# Mutations at the interface between a nanobody and a cyclase/dehydrase

The starting design was a 122-residue nanobody that sat against a helical stretch of its target, a cyclase/dehydrase from Actinomycetota, with CDR3 reaching across to neighbouring strands and loops. All structures and binding changes came from a computational model, and none was measured.

Target sequence: MIEIERVGRVNAPISDVWTVVSDANRAPDWFSFADRTDVIEGTGVGQRRTQHGRWDGKRSEIDQEIIEFIPDKLIAWKHTAERLNGKPAPVYSSSSVFRIELEPDGDATIVRLRTLQQPADTLRKIAMKLFGTRDITRRMEDSLHRLRSAVDGS

Starting nanobody: QVQLQESGGGLVQAGDSLRLSCTTSGSTSGIVLTGWFRQAPGEEREFGASISRGGITHYADSVKGRFTISRDNAKNTVYLQMNSLKAEDTAVYYCAALEPVNPSGTEFPMYWGQGTQVTVSS

Predicted starting complex, target first:
Amino acid sequence: MIEIERVGRVNAPISDVWTVVSDANRAPDWFSFADRTDVIEGTGVGQRRTQHGRWDGKRSEIDQEIIEFIPDKLIAWKHTAERLNGKPAPVYSSSSVFRIELEPDGDATIVRLRTLQQPADTLRKIAMKLFGTRDITRRMEDSLHRLRSAVDGS
Amino acid sequence: QVQLQESGGGLVQAGDSLRLSCTTSGSTSGIVLTGWFRQAPGEEREFGASISRGGITHYADSVKGRFTISRDNAKNTVYLQMNSLKAEDTAVYYCAALEPVNPSGTEFPMYWGQGTQVTVSS
């Protein structure tokens, strides 16, 4: 299991932050993993989404299922399928969960972004540690930065 | 497409040394990590060693200190130098290569060679 985490403080009430981070349609405003996230069906736990982004010059699509949804506190999803440049990865299955955790800090909000990933074998684990962590960390930090503006709304 | 070809296997005596080679061909510019796995009869394939494009190495505990992985980028070849061989090192040795195609870092295409037999007699 590989776990990556970044924490930031957003100077906004927790309900304002929650409204942004829980809404797939707001992903382009702050979430640097996604150019767009489409809701396919459902609400709360069990909601299915497709996240669209780019990586290394390729179009990335990640199908997701919300597995935790606690208003003002926690939203998490697992990856259910991945595609690059429209092609499904044959046997690309791995356990991958993304979590957004909120805690109040006076009139502000502490936002924790976490990924939990289970590599399929030792060689993939080594590759993730060497090459996967830096880009994920950078995107998390950029997302926390952008979130401060996205919740301000002004 | 990436193709891998192992060579250098054979029959040796315990205590001997042997050098395996893995040559990659085709669209190799995306490969970031190359490694060796081995599989004894009736057992699961196990990790042995790996080397990144930048030269960072990893070893399984069972081979650490006896095996050395290295690379020659000009020849697209990764070597496994196996010293102080033991009967338990008897296995088919497979070369594997990875390239990153997933920006989340969780899935990499893996290419495999057909394997080369190493037999260590006592």
């Amino acid at each position: 299991m590989i776990e990556i985490e970044r924490v930031g403080r957003v100077n906004a009430p927790i309900s304002d932050v929650w409204t942004v981070v829980s809404d797939a349609n707001r992903a382009p405003d702050w979430f640097s993993f996604a150019d767009r996230t489409d809701v396919i069906e459902g609400t709360g736990v069990g909601q299915r989404r497709t996240q669209h982004g780019r990586w290394d010059g390729k179009r990335s699509e990640i199908d997701q299922e919300i597995i935790e949804f606690i208003p003002d506190k926690l939203i998490a999803w697992k990856h259910t399928a991945e595609r690059l440049n429209g092609k499904p990865a044959p046997v690309y299955s791995s356990s991958s969960v993304f979590r957004i955790e909120l805690e109040p800090d006076g009139d502000a909000t502490i936002v924790r972004l976490r990924t939990l990933q289970q590599p399929a074998d030792t060689l993939r684990k080594i590759a993730m540690k060497l090459f996967g962590t830096r880009d994920i960390t950078r995107r998390m930090e950029d997302s926390l930065h952008r979130l401060r503006s996205a919740v301000d709304g002004s | 497409q990436v193709q891998l070809q192992e060579s250098g296997g054979g029959l040796v005596q315990a205590g001997d040394s042997l050098r395996l080679s893995c040559t990659t061909s085709g669209s190799t510019s995306g490969i970031v990590l190359t490694g060796w796995f081995r599989q004894a009869p009736g057992e699961e394939r196990e990790f042995g060693a790996s080397i990144s494009r930048g030269g960072i190495t990893h070893y399984a505990d069972s081979v650490k200190g006896r095996f050395t992985i290295s690379r020659d980028n000009a020849k697209n070849t990764v070597y496994l130098q196996m010293n102080s061989l033991k009967a338990e090192d008897t296995a088919v040795y497979y070369c594997a290569a990875l390239e990153p195609v997933n920006p989340s870092g969780t899935e990499f295409p893996m290419y495999w060679g057909q394997g080369t037999q190493v037999t260590v007699s006592s």

Residues were numbered sequentially along each chain, not by an antibody scheme. Binder residues Val32 and Leu33 (CDR1), Phe37 and Phe47 (framework), and Ile56 and His58 (CDR2) covered a largely hydrophobic helical face running from target Thr122 to Phe131. In CDR3, Leu98, Phe108 and Met110 joined them, while residues 102–109 also reached target Trp55, Glu82, Tyr92 and Gln117. Each mutant was built on and compared with the template, the best design up to that point.

## 1. L98S and T106Q

The predicted effect of L98S with T106Q on binding was negative. In CDR3, Leu98 had packed against target Leu123 and Arg124, and Thr106 against target Gln117. The mutant could not be placed reliably. A small, polar serine may have left target Leu123 poorly covered, but the mutations were not tested separately.

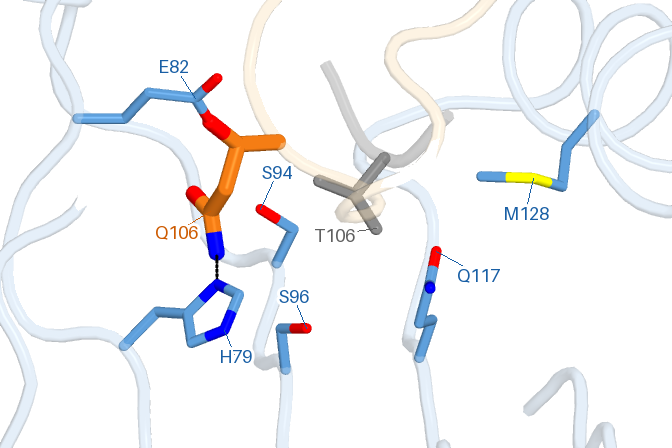
T106Q, with the old side chain in gray, the new one in orange, and target residues including Glu82, Ser94 and Gln117 in blue. Each close-up shows one of several predicted models, with close polar atoms joined by dashes; the discussion ignores those that don't recur across predictions.

## 2. P103K and E107W

Against the target, the P103K/E107W mutant was predicted to perform better than the template, and replaced it. The pose shifted around these CDR3 changes. Glu107 had touched target Tyr92 and hydrogen-bonded to Ser94, whereas Trp107 lay among target Trp55, Leu84, Ala89 and Tyr92 and hydrogen-bonded to Glu82. An indole plausibly suited this pocket by combining a broad nonpolar surface with a hydrogen-bond donor.

Lys103 traded proline's contacts with target Trp55 and Ser60 for packing and a backbone hydrogen bond with Asp56. Binder Val101 also gained a backbone hydrogen bond to target Lys58, and binder Ser104 met target Asp135. Either mutation could have contributed.

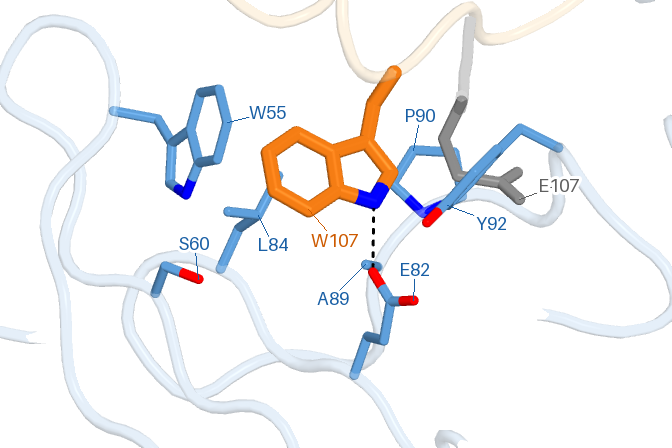
E107W among target Trp55, Glu82, Leu84 and Tyr92, with the old binder laid onto the new pose.

## 3. H58L, V101E and T106M

Swapped into the template, H58L, V101E and T106M impaired predicted binding. His58 in CDR2 had rested on target Ile126. In CDR3, Val101 had met target Lys58 and Leu84, and Thr106 target Trp55. No dependable pose emerged, so the cause remained open, although a new charge beside target Leu84 was one candidate.

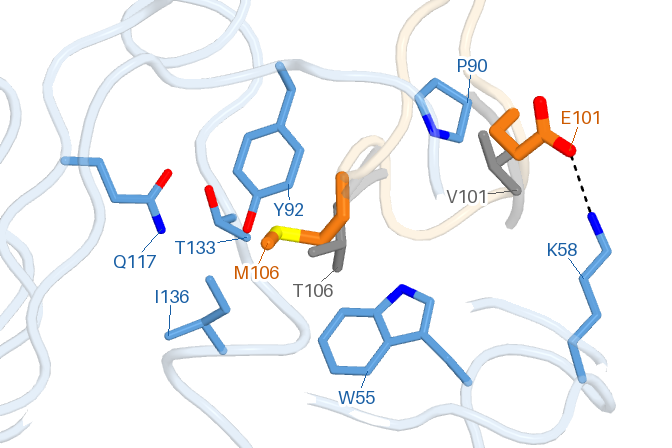
T106M and V101E with target Trp55, Lys58, Pro90 and Tyr92.

## 4. K103R and W107E

The computed effect of K103R with W107E was strongly negative, and the binding mode became uncertain. Arginine kept the positive charge of Lys103, which had lain against target Asp56. Glutamate, however, removed the ring that had filled the pocket and bonded to target Glu82, making it the likelier cause.

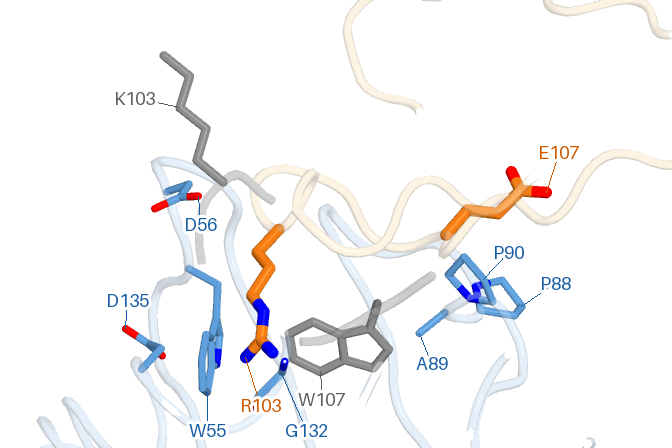
W107E and K103R with target Trp55, Asp56 and Pro90, the mutant laid onto the template's pose.

## 5. N102T

The N102T mutant outperformed the template in predicted binding and was carried forward. Both side chains at this CDR3 position lay against target Trp55 and Asp56, so the contacts did not explain the gain. The β-branched threonine may have steadied the loop.

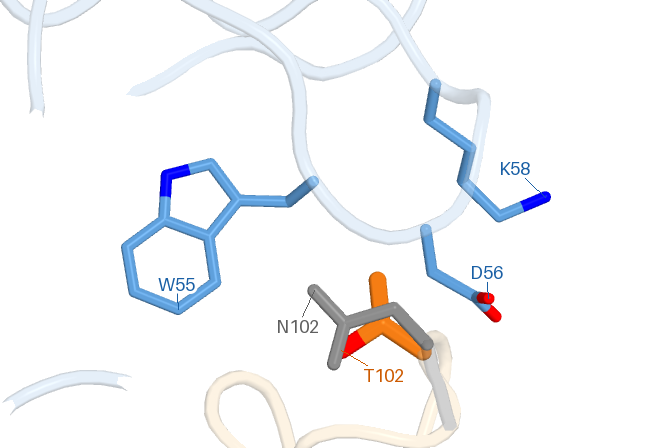
N102T with target Trp55, Asp56 and Lys58.

## 6. M110K

Introduced into the template, M110K severely weakened modelled binding. Met110, late in CDR3, had packed against target Leu123 and Arg124, and the mutant had no trustworthy placement. Lysine is similar in length, but its charge was probably unwelcome beside a leucine and an arginine.

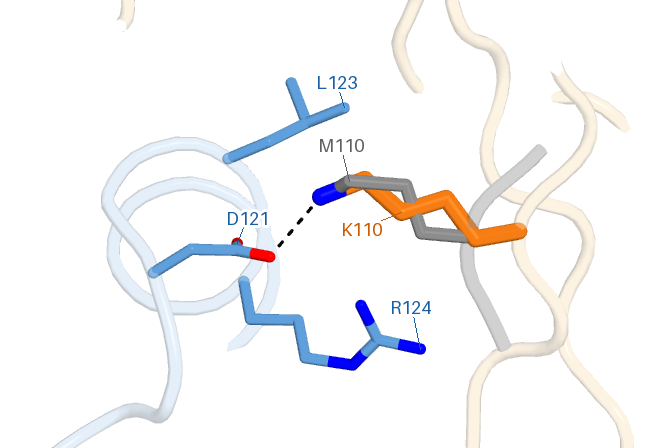
M110K with target Asp121, Leu123 and Arg124.

## 7. S104L and M110K

S104L with M110K had a strongly negative effect on predicted binding, leaving the pose unresolved. Ser104, in the middle of CDR3, had contacted target Asp135. Because M110K alone had already caused a large loss, this mutant said little about Leu104.

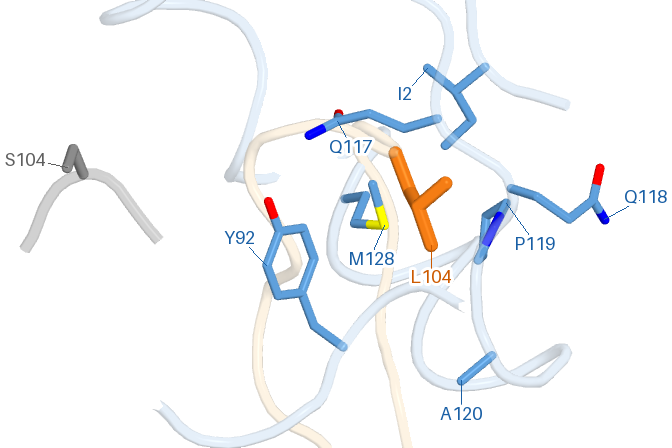
S104L with target Tyr92, Gln117 and Met128, the mutant laid onto the template's pose.

## 8. S104N and M110H

Against the target, the S104N/M110H mutant was computed to perform far worse than the template. Its contacts could not be assigned. Asparagine kept position 104 polar, while histidine put a rigid, polar ring where methionine had fitted against target Leu123 and Arg124. This was consistent with a need for methionine's flexible, nonpolar chain, though S104N may have shared the cost.

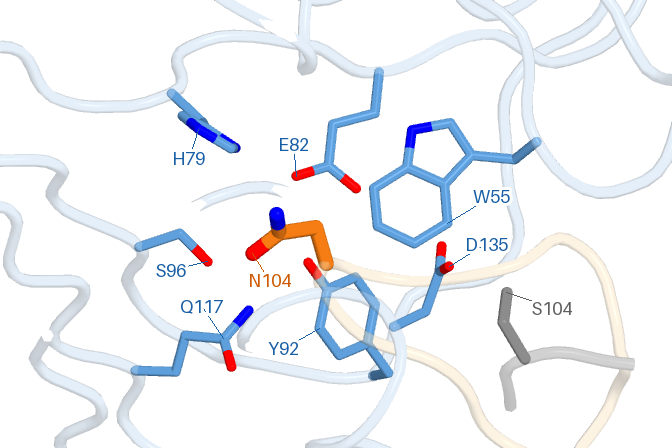
S104N with target Trp55, Tyr92 and Asp135, the mutant laid onto the template's pose.

## 9. I56V and W107E

Placed in the template, I56V and W107E sharply reduced predicted binding, and no reliable complex was obtained. Ile56 in CDR2 had only grazed target Leu130, whereas Trp107 had been surrounded by target Trp55, Leu84, Ala89, Pro90 and Tyr92. Losing the indole probably mattered more than shortening the isoleucine.

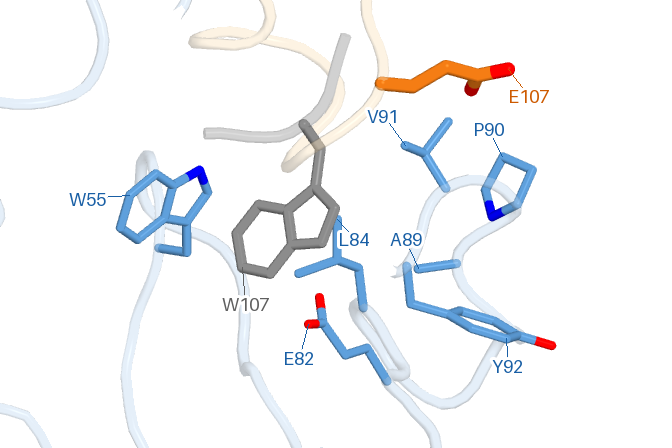
W107E with target Trp55, Glu82, Leu84 and Tyr92.

## 10. W107D

The expected effect of W107D on binding was strongly negative. This single mutation isolated the importance of Trp107. Although the new pose was uncertain, a short aspartate presumably could not fill the pocket, and it offered target Glu82 a like charge in place of a hydrogen-bond donor.

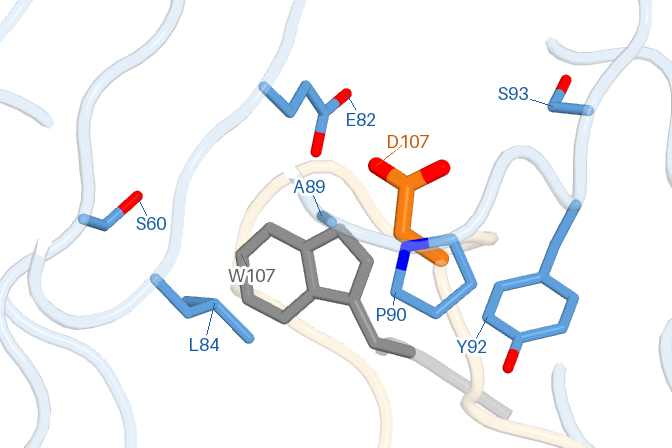
W107D with target Glu82, Leu84, Pro90 and Tyr92.

## 11. S52L

The S52L mutant fell below the template in predicted binding. Ser52 in CDR2 had just brushed target Leu130 and Phe131. Leucine packed against both, and binder Met110 gained contact with target Asp121. These additions did not explain the loss, which may have reflected crowding of the loop.

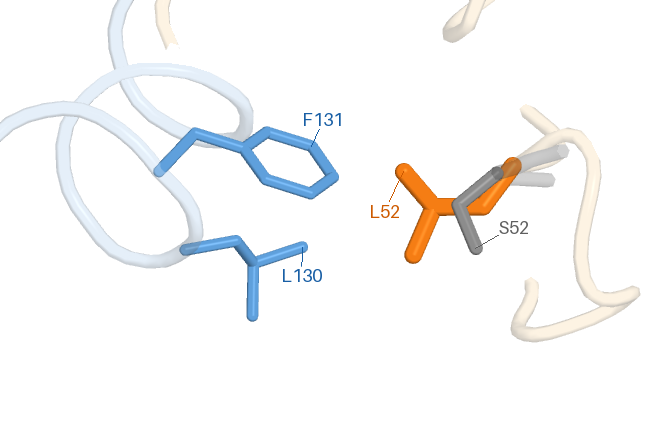
S52L with target Leu130 and Phe131.

## 12. V101K and F108Y

Swapped into the template, V101K and F108Y greatly impaired computed binding. In CDR3, Val101 had lain against target Lys58, Leu84 and Pro90. Phe108 had covered target Ala127, Met128 and Phe131 and formed a backbone hydrogen bond to Arg124. With no credible new pose, repulsion from target Lys58 and burial of the tyrosine hydroxyl both remained possible causes.

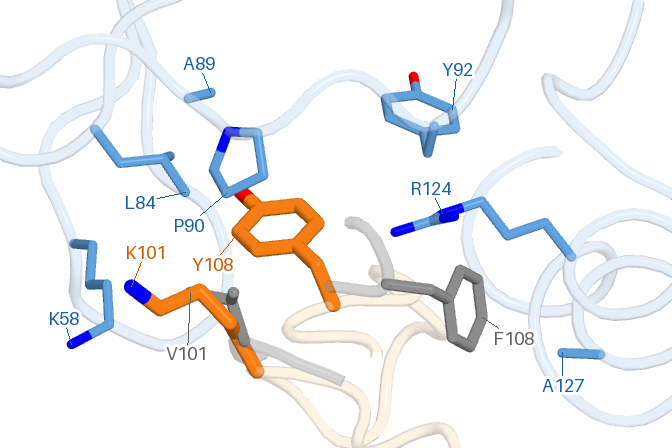
F108Y and V101K with target Lys58, Leu84, Arg124 and Ala127.

## 13. V32W, S104L and P109E

The predicted effect of V32W, S104L and P109E was strongly positive, and this mutant became the template. Trp32 in CDR1 offered target Phe131 an aromatic partner in place of valine. In CDR3, Leu104 kept serine's contact with target Asp135 and also reached Trp55 and Asp56, while Glu109 touched target Pro90 as proline had.

Elsewhere, binder Ile56 settled onto target Leu130 and binder Met110 onto target Asp121, while binder Phe108 lost target Met128. Broader nonpolar coverage may have driven the gain, but no single mutation could be credited.

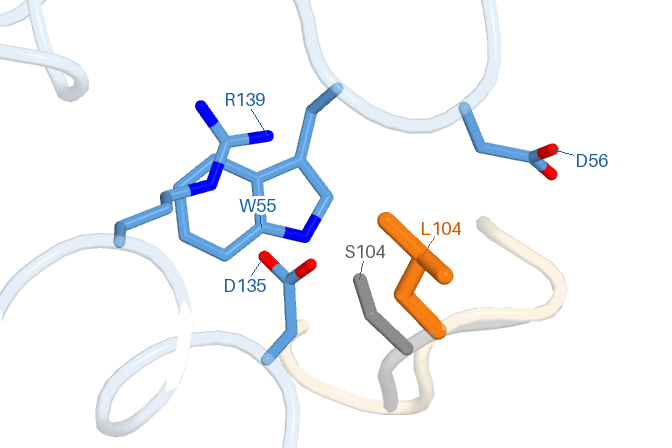
S104L with target Trp55, Asp56, Asp135 and Arg139.

## 14. L98K and T102I

Against the target, the L98K/T102I mutant was predicted to fare far worse than the template, and could not be positioned with confidence. Lysine brought a charge to where Leu98 had met target Leu123 and Arg124, echoing M110K. Isoleucine removed a hydroxyl beside target Asp56 and Lys58, which may also have hurt.

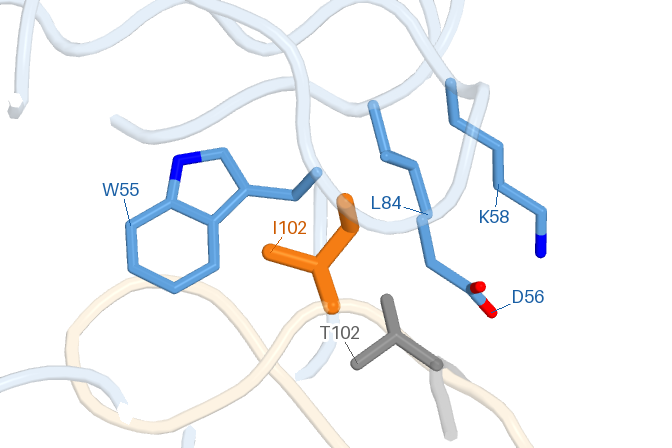
T102I with target Trp55, Asp56, Lys58 and Leu84.

## 15. L33F and G105L

Added to the template, L33F and G105L greatly weakened modelled binding. Phe33 in CDR1 kept leucine's contacts with target Leu123, Ile126 and Ala127 and added Leu130 and Phe131. Leu105 in CDR3 pressed on target Phe131 and Gly132, which glycine had scarcely reached. However, binder Ile56, Thr102 and Phe108 lost target Leu130, Lys58 and Phe131, respectively, suggesting that the extra bulk displaced existing packing.

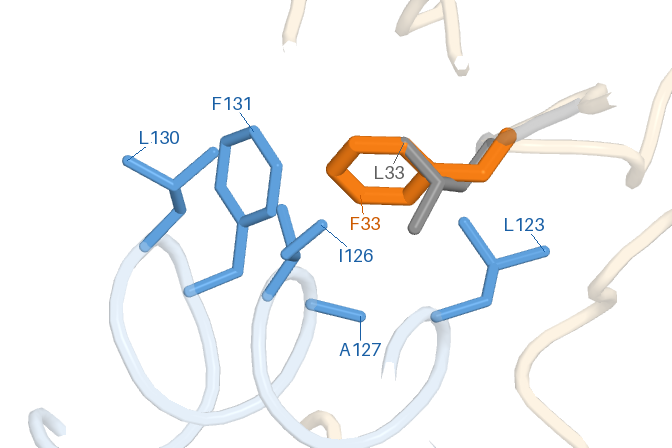
L33F with target Leu123, Ile126, Ala127, Leu130 and Phe131.

## 16. A96I and T106I

The computed effect of A96I with T106I on binding was positive, and both were kept. At the base of CDR3, Ile96 packed against target Leu123, which alanine had only skimmed. Ile106 retained threonine's contact with target Trp55 and exchanged Tyr92 for Ile136. This nonpolar packing apparently outweighed the loss of binder Leu98's contact with target Arg124 and binder Met110's with target Asp121 and Leu123.

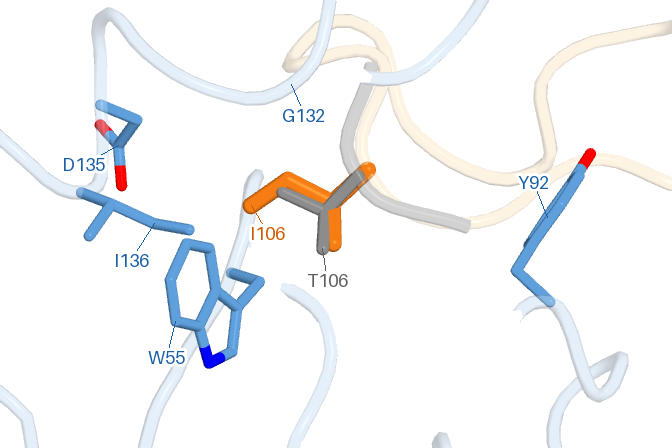
T106I with target Trp55, Tyr92 and Ile136.

## The final design and what the target favored

Mutant 16 was the best design overall and was predicted to bind far better than the start, with a confidently modelled interface. It carried V32W, A96I, N102T, P103K, S104L, T106I, E107W and P109E.

Final nanobody: QVQLQESGGGLVQAGDSLRLSCTTSGSTSGIWLTGWFRQAPGEEREFGASISRGGITHYADSVKGRFTISRDNAKNTVYLQMNSLKAEDTAVYYCIALEPVTKLGIWFEMYWGQGTQVTVSS

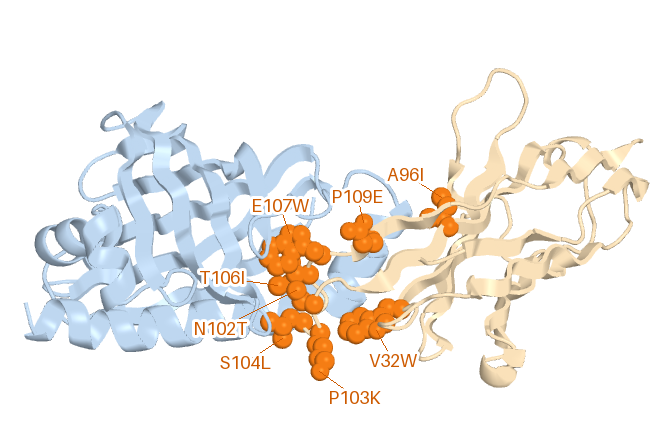
The final complex, with the target in pale blue, the binder in pale orange and side chains that differ from the start as orange spheres.

The predictions favored mostly nonpolar coverage of two target surfaces. On the helical face, binder Trp32 and Phe108 met target Phe131, while binder Leu33, Phe37, Ile96 and Leu98 surrounded target Leu123. Binder Phe47, Ile56 and His58 covered target Ile126 and Leu130 between them, and binder Met110 lay along target Arg124.

On the strands and loops, the clearest preference was for tryptophan at binder position 107, filling the pocket beside target Trp55 and Tyr92 and bonding to Glu82. Threonine was preferred over asparagine at 102. The favored loop also held Val101, Lys103 against target Asp56, and aliphatic Leu104 and Ile106 against target Trp55, although none of these was tested alone.

The predictions disfavored an acid in place of binder Trp107, lysine at 110 and leucine at 52. Combined mutations also argued, less directly, against polar or charged residues at 98, charges at 101, histidine at 110, tyrosine at 108 and added bulk at 33 and 105, where new contacts came at the expense of established ones.